# Fitting a nanobody to a Desulfovibrionaceae toxin

How does a binder cover a greasy surface that has charges scattered around it? That was the problem posed by this site on a toxin from Desulfovibrionaceae, where helices present leucines and aromatic rings alongside acidic and basic side chains. Burying hydrocarbon is favorable, but burying a charge without a partner is costly.

The target, possibly a single domain of the toxin: MAKVRITAAAKAHLLDIWAYTEAAWGASQADVYLKDIGAAFDRLAHTPHLGKARPEIHNDYRSLPVKIHVIFYTVTNSATNSVTFVNIIGVLHAKMDVAGRI

The starting nanobody: QVQLVESGGGSVQAGGSLRLSCAASGSTDSIIMMAWFRQAPGKGREGVAVIVGRTFYADAVKGRFTISQDNAKNTLYLQMNSLKPEDTAMYYCAAATRVTSVRRLLRPESYDYWGQGTQVTVSS

In silico complex, binder last:
Amino acid sequence: MAKVRITAAAKAHLLDIWAYTEAAWGASQADVYLKDIGAAFDRLAHTPHLGKARPEIHNDYRSLPVKIHVIFYTVTNSATNSVTFVNIIGVLHAKMDVAGRI
Amino acid sequence: QVQLVESGGGSVQAGGSLRLSCAASGSTDSIIMMAWFRQAPGKGREGVAVIVGRTFYADAVKGRFTISQDNAKNTLYLQMNSLKPEDTAMYYCAAATRVTSVRRLLRPESYDYWGQGTQVTVSS
């Protein structure tokens, strides 16, 4: 089971997603939506290569859709500790151009 | 799951400085938000500072306190400068595995894990 690490940029994306979802559908729906994103992180911890490879963005990038957003991440291995990391690089709206945003 | 242990509290004269540390252990990779809270005797816990990719501060400490973290050491810091007697309180480290709205970042209900606290006493 891999360990999930979330970059500062991805944490800021999550805060922005909460704000947008709350404004559009209210706090209860924002809570549910962010829990869905959290559950997707847990799925990646269990199955790091679940997402689609995205070499057209960066060689190491993978993506996993969640509702109207896309999780962008990398998978790295620490030979020293025999630990696999899922590095959450960003969580972007599906309609966004990803260039320059991750 | 997540254990938080504060240190660095103590007594100082008004105008002095202290640096608090919070060591996190256990399932620390799941932490998204970390924060400092404080509680004066007879009062509720109030938010002091939060880090969640960005930093947020209570108005009472803005410009005087700085929250930071060292992810390699799983340690949260609070640098407290220009301390005042009204900063006297038990200071708590808190962590959460989910985000919330900006207006709730300083609310204790937004945090899942808590340390036991470290006392800060500022004398005139």
């Amino acid at each position: 089971m891999a360990k999930v690490r979330i970059t500062a940029a991805a944490k800021a994306h999550l805060l922005d997603i909460w704000a947008y979802t709350e404004a559009a559908w209210g706090a209860s729906q924002a809570d549910v939506y962010l829990k869905d994103i959290g559950a997707a992180f847990d799925r990646l911890a269990h199955t790091p290569h679940l997402g689609k490879a995205r070499p057209e963005i960066h060689n190491d990038y993978r993506s996993l859709p969640v509702k109207i957003h896309v999780i962008f991440y990398t998978v790295t291995n620490s030979a020293t500790n025999s630990v696999t990391f899922v590095n959450i690089i960003g969580v972007l709206h599906a309609k966004m151009d990803v260039a320059g945003r991750i | 799951q997540v254990q938080l242990v504060e240190s660095g509290g103590g007594s100082v004269q008004a105008g002095g400085s202290l640096r608090l540390s919070c060591a996190a252990s256990g399932s620390t990779d799941s932490i998204i938000m970390m924060a400092w809270f404080r509680q004066a005797p007879g009062k509720g816990r109030e938010g002091v500072a939060v880090i969640v990719g960005r930093t947020f501060y209570a108005d009472a400490v803005k410009g005087r306190f700085t929250i930071s973290q060292d992810n390699a050491k799983n340690t949260l810091y609070l640098q407290m400068n220009s301390l005042k007697p009204e900063d006297t309180a038990m200071y708590y480290c808190a962590a959460a595995t989910r985000v919330t709205s900006v207006r709730r970042l300083l609310r204790p209900e937004s945090y899942d894990y808590w340390g036991q606290g470290t006392q800060v006493t500022v004398s005139s």

Residues are numbered sequentially along each chain, without an antibody numbering scheme. All structures here were computed, so read every effect on binding as a prediction rather than a measurement.

The nanobody began with CDR1 against the target's Ile6 and Lys11, CDR2 at its Leu15 and Asp16, and CDR3 spread across the helices. Each step made one mutation in the reference, meaning the best design so far.

## 1. Alanine in place of Gly53

We began in CDR2, with alanine in place of Gly53, which only grazed the target's Ala8 and Lys11. Predicted affinity was lower. The variant had no reliable docked model, leaving it unclear why an added methyl group was unwelcome in this setting.

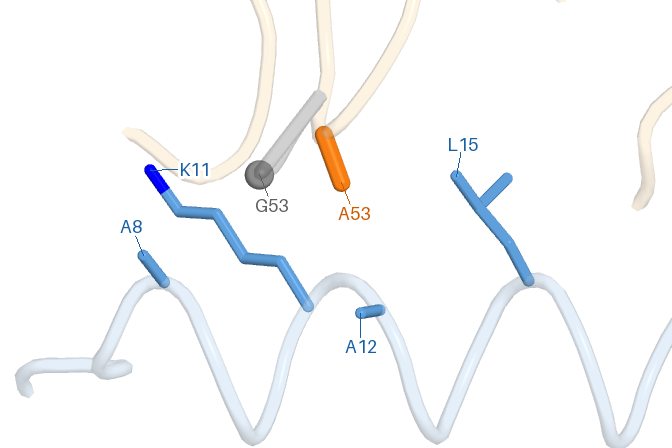
Alanine in place of Gly53, with the old side chain gray, the new one orange, and the target's Ala8, Lys11, Ala12 and Leu15 blue. The close-ups each come from a single predicted structure, whose polar contacts are dashed; a bond that most other predictions lack is treated as absent in the text.

## 2. Serine in place of Thr100

In CDR3, Thr100 lightly brushed the target's Leu15 and Trp18. Serine kept its hydroxyl and dropped its methyl, and predicted binding was reduced. No dependable pose emerged, though one possibility is that threonine's branching helped shape the loop.

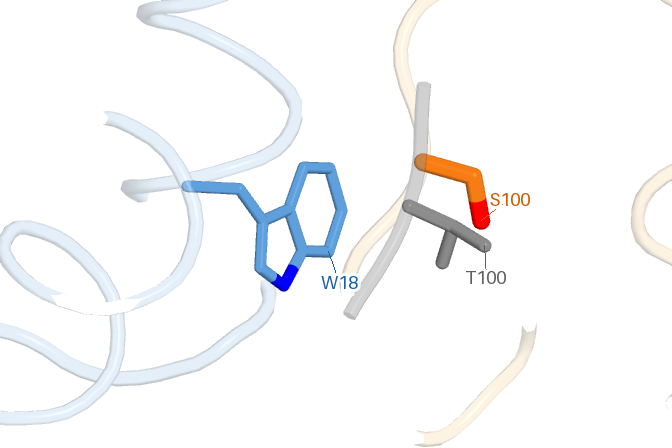
Serine in place of Thr100, laid onto the earlier pose beside the target's Trp18.

## 3. Proline in place of Thr100

Proline went into the same spot at the edge of the target's Leu15 and Trp18. This variant scored below the reference, and its placement was uncertain. Proline restricts the backbone and removes an amide hydrogen, either of which might have disturbed CDR3.

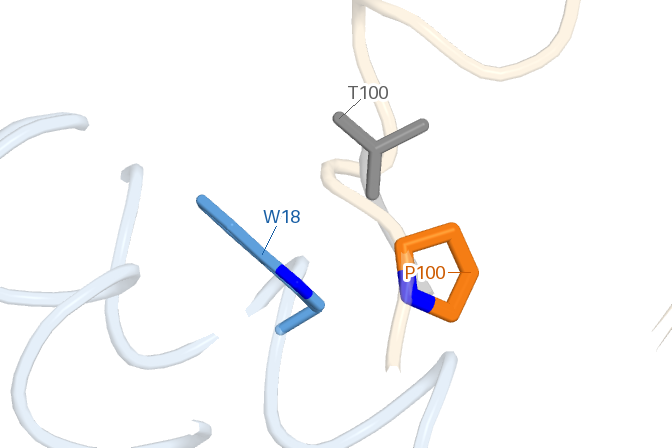
Proline in place of Thr100, with the target's Trp18.

## 4. Arginine in place of Gly53

Next came arginine in place of Gly53, beside the target's Ala8 and Lys11. Predicted affinity was far lower. The complex could not be modelled with confidence, but a long, positive side chain plausibly had trouble fitting so near a helix and its lysine.

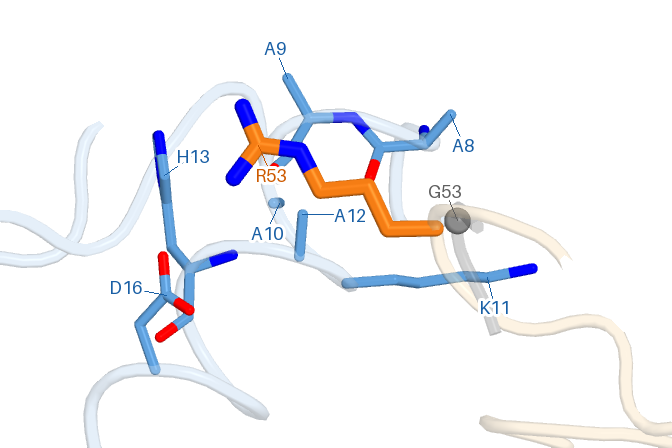
Arginine in place of Gly53, laid onto the earlier pose near the target's Ala8, Lys11, Ala12 and Asp16.

## 5. Threonine in place of Ile32

Ile32, in CDR1, rested against the target's Ile6 and Lys11. Putting threonine there was expected to hurt binding. No trustworthy pose resulted, but a smaller, more polar residue would presumably cover less of the isoleucine and of the lysine's hydrocarbon stem.

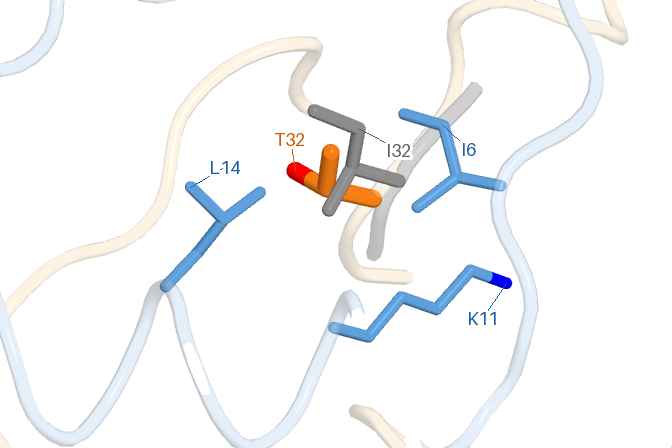
Threonine in place of Ile32, with the target's Ile6, Lys11 and Leu14.

## 6. Asparagine in place of Arg54

Arg54 of CDR2 formed a salt bridge with the target's Asp16. With asparagine in its place, predicted binding was reduced. The new arrangement was unresolved, although a short, neutral amide cannot supply that charge pairing, which is the likely explanation.

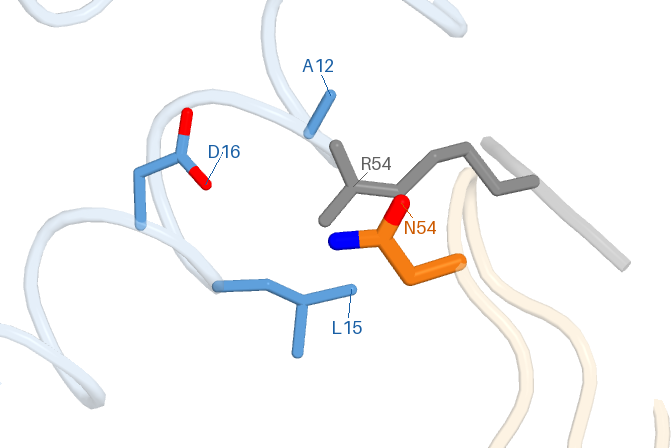
Asparagine in place of Arg54, with the target's Ala12, Leu15 and Asp16.

## 7. Isoleucine in place of Thr100

Isoleucine in place of Thr100 offered more hydrocarbon where the binder skimmed the target's Leu15 and Trp18. Predicted affinity was lower, with no settled pose. Serine, proline and isoleucine had all fallen short, so perhaps the loop needed threonine's combination of branch and hydroxyl. Its faint contacts did not explain the preference.

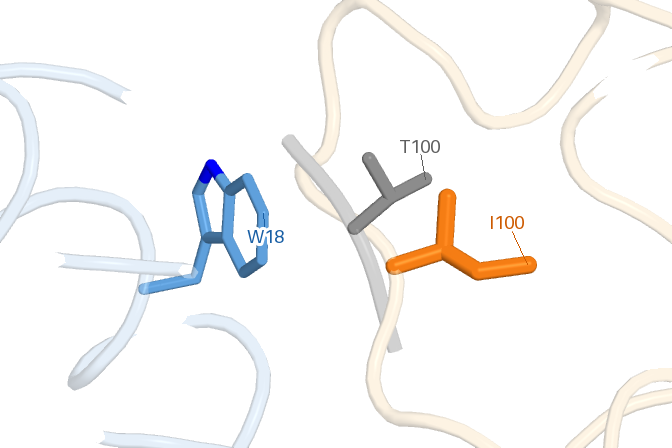
Isoleucine in place of Thr100, laid onto the earlier pose next to the target's Trp18.

## 8. Tyrosine in place of Ile32

Back in CDR1, tyrosine took the place of Ile32, which lay on the target's Ile6 and Lys11. The variant scored far above the reference and replaced it.

Tyr32 kept those contacts, reached the target's Leu14 and made a backbone hydrogen bond to its Lys11. The whole pose shifted. The binder's Arg54 gained the target's Leu15, and its Val99 gained Gly38 and Phe41, while its Val102 and Leu105 left Leu15. A broad ring probably covered this nonpolar patch better than isoleucine or threonine could, though the repositioning may have contributed too.

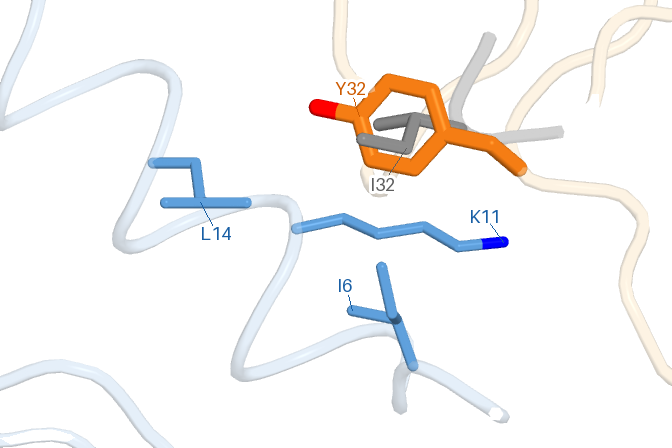
Tyrosine in place of Ile32, with the target's Ile6, Lys11 and Leu14.

## 9. Tyrosine in place of Val102

In the Tyr32 reference, Val102 of CDR3 leaned on the target's Trp18. With tyrosine there, predicted binding was greatly reduced. The ring touched the target's Leu14, Leu15, Trp18 and Leu34, but the binder's Val99 lost Leu14 and Gly38, and its Ser101 lost Trp18. The larger residue apparently won its contacts by displacing its neighbors.

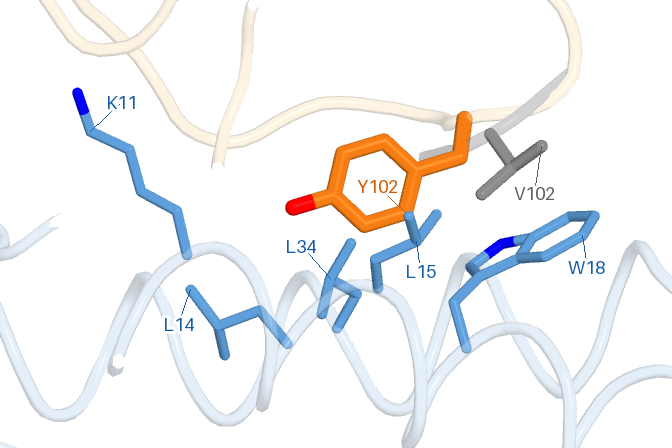
Tyrosine in place of Val102, with the target's Leu14, Leu15, Trp18 and Leu34.

## 10. Leucine in place of Gly53

Gly53 still made only glancing contact with the target's Ala8 and Lys11. Leucine in its place scored below the reference. It settled against the target's Ala8 and Ala12, and the binder's Arg104 picked up Asp31, but Val99 in CDR3 came away from the target's Leu34 and Gly38. Accommodating leucine may have levered that loop out of position.

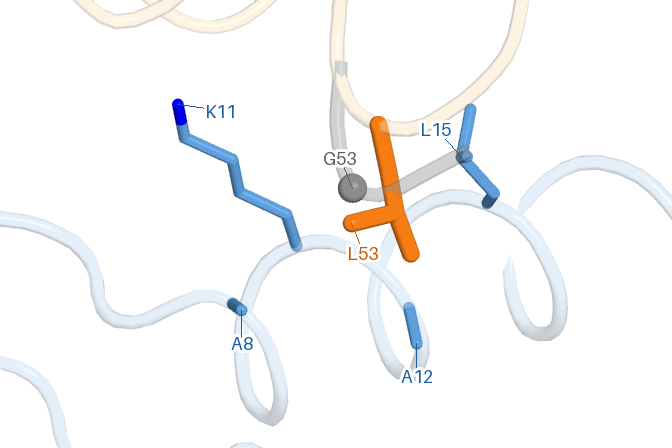
Leucine in place of Gly53, with the target's Ala8, Lys11, Ala12 and Leu15.

## 11. Isoleucine in place of Arg103

Arg103 of CDR3, initially paired with the target's Glu22, now lay along its Trp18 and Ala27 and formed a salt bridge with its Asp31. Isoleucine here was expected to hurt binding severely, and no credible pose was found. Arginine offers both a long stem for packing and a charged tip, and isoleucine probably lacked the reach as well as the charge.

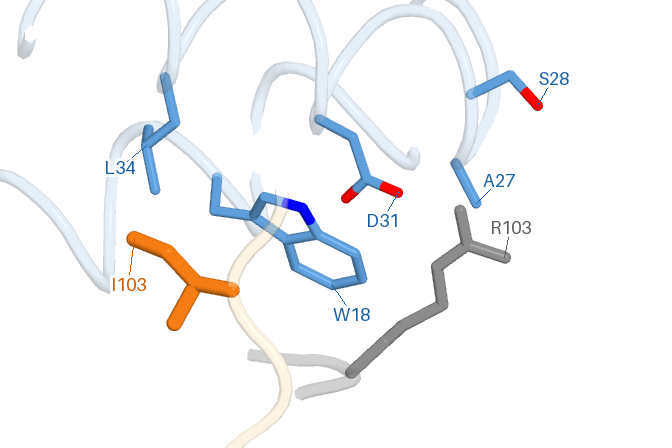
Isoleucine in place of Arg103, laid onto the earlier pose with the target's Trp18, Ala27 and Asp31.

## 12. Methionine in place of Ser30

Ser30, in CDR1, just reached Lys3 and Val4 on a strand of the target. Methionine in its place gave lower predicted affinity. It lay against the target's Lys3, while the binder's Val99 lost the target's Leu34. Contact with a flexible lysine may have been poor compensation for that hydrophobic packing.

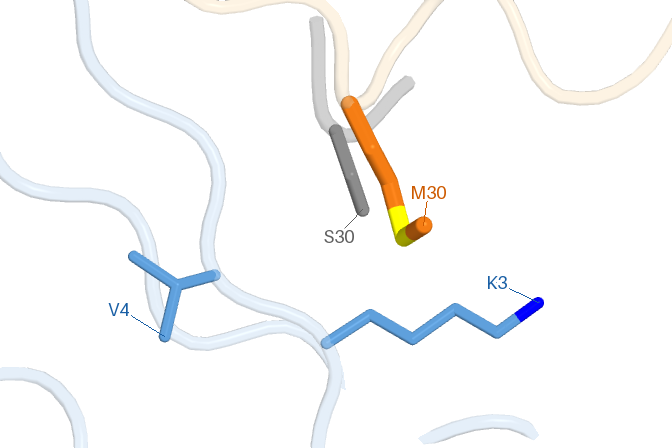
Methionine in place of Ser30, with the target's Lys3 and Val4.

## 13. Tyrosine in place of Ser101

Ser101 of CDR3 sat against the target's Trp18 and Asp31, hydrogen bonding to the aspartate. With tyrosine instead, predicted affinity was much lower. The model gave no firm placement, but a bulky ring would plausibly crowd the space by the tryptophan.

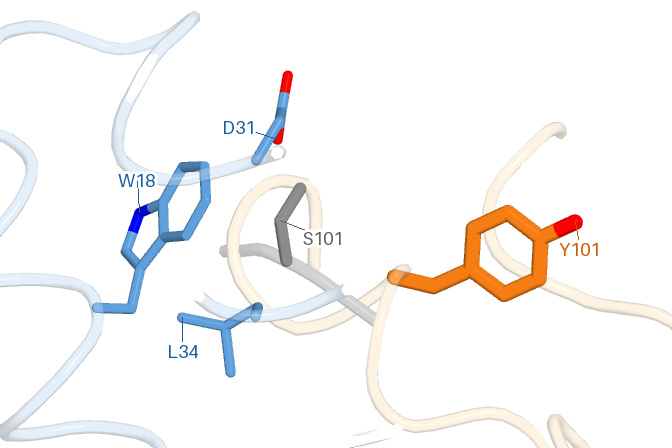
Tyrosine in place of Ser101, with the target's Trp18, Asp31 and Leu34.

## 14. Glycine in place of Ser101

Glycine in place of Ser101 removed the side chain that touched the target's Trp18 and hydrogen bonded to its Asp31. Predicted binding was improved, and this became the reference.

Gly101 itself only skimmed the target's Leu15, Trp18 and Leu34. Around it, the binder's Val102 regained Leu15, its Arg103 paired with Glu22, and its Arg104 met Trp18. In exchange, Arg54 lost the target's Leu15, Val99 its Gly38, and Arg103 its Ala27. Read alongside the tyrosine result, this suggested that room and backbone freedom mattered more here than serine's hydrogen bond.

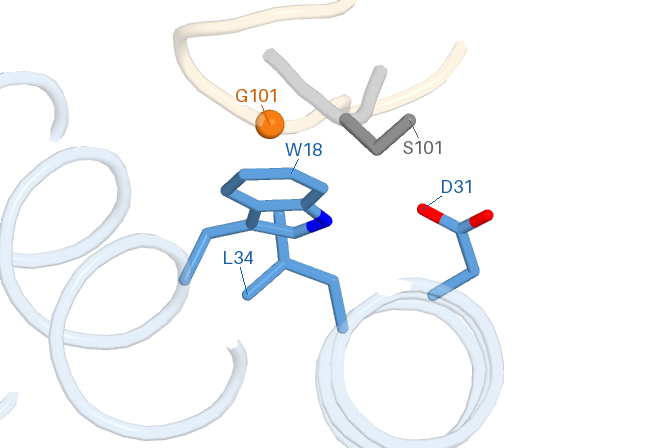
Glycine in place of Ser101, with the target's Trp18, Asp31 and Leu34.

## 15. Methionine in place of Ser30

With Tyr32 and Gly101 carried forward, Ser30 was in faint contact with the target's Val4. Methionine in its place now scored far below the reference. It again rested on the target's Lys3, with no other contact changes to explain so large a drop. In both backgrounds, the small polar residue was preferred.

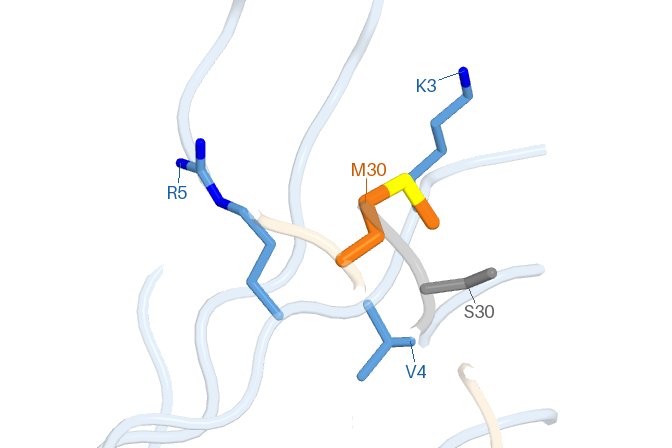
Methionine in place of Ser30, with the target's Lys3, Val4 and Arg5.

## 16. Alanine in place of Gly53

Alanine in place of Gly53 was revisited in the Tyr32 and Gly101 reference, where the glycine still grazed the target's Ala8 and Lys11. Predicted affinity was higher, and the mutation was kept.

Ala53 nestled against the target's Lys11 and Ala12. The binder's Ser30 gained a hydrogen bond to the backbone of the target's Val4, Ile31 a backbone hydrogen bond to its Lys11, and Val52 contact with its Leu15. In CDR3, Val102 and Leu105 let go of the target's Leu15, and Arg104 of its Trp18. This same mutation had lowered predicted affinity in step 1, so the intervening changes probably created a fit with room for a methyl group.

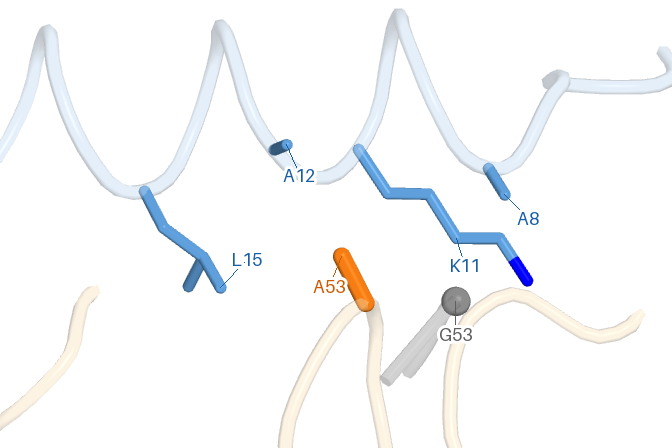
Alanine in place of Gly53, with the target's Ala8, Lys11, Ala12 and Leu15.

## 17. Tryptophan in place of Val99

Val99 of CDR3 was tucked against the target's Leu14, Leu34 and Phe41. With tryptophan in its place, predicted binding was sharply reduced. No convincing complex was obtained. The pocket was hydrophobic, but it was probably too small for an indole ring.

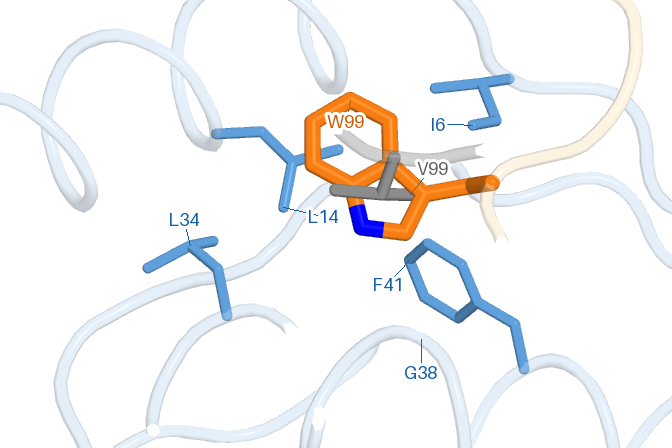
Tryptophan in place of Val99, with the target's Leu14, Leu34, Gly38 and Phe41.

## What this target wants

The best design came from step 16 and carried Tyr32, Ala53 and Gly101. It scored far above the starting nanobody, with a confidently modelled interface.

Its sequence: QVQLVESGGGSVQAGGSLRLSCAASGSTDSIYMMAWFRQAPGKGREGVAVIVARTFYADAVKGRFTISQDNAKNTLYLQMNSLKPEDTAMYYCAAATRVTGVRRLLRPESYDYWGQGTQVTVSS

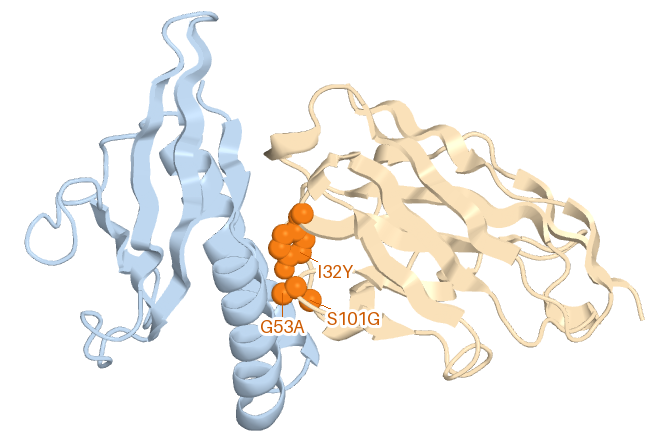
The whole final complex, with the target pale blue, the binder pale orange, and side chains that differ from the start as orange spheres.

The predictions favored a hydrophobic center built from side chains of the appropriate size. That meant an aromatic ring at binder position 32, over the target's Ile6 and Lys11, and compact valines at 99 and 102, the first against the target's Leu14, Leu34 and Phe41 and the second against its Trp18. The binder's Val52 and Phe56 covered the target's Leu15, though neither was varied.

Around that center, the models favored long, positive side chains facing acids: the binder's Arg54 with the target's Asp16, and Arg103 with its Glu22. The binder's Arg104, also untested, paired with the target's Asp31. Small residues did best at the remaining tested positions: serine at 30, hydrogen bonding to the target's backbone, threonine at 100, glycine at 101, and alanine at 53 once Tyr32 and Gly101 were present.

The predictions argued against giving up the arginines at 54 and 103, putting large rings at 99, 101 or 102, and placing long side chains at 30 or 53. They favored a new contact only when the rest of the interface could accommodate it.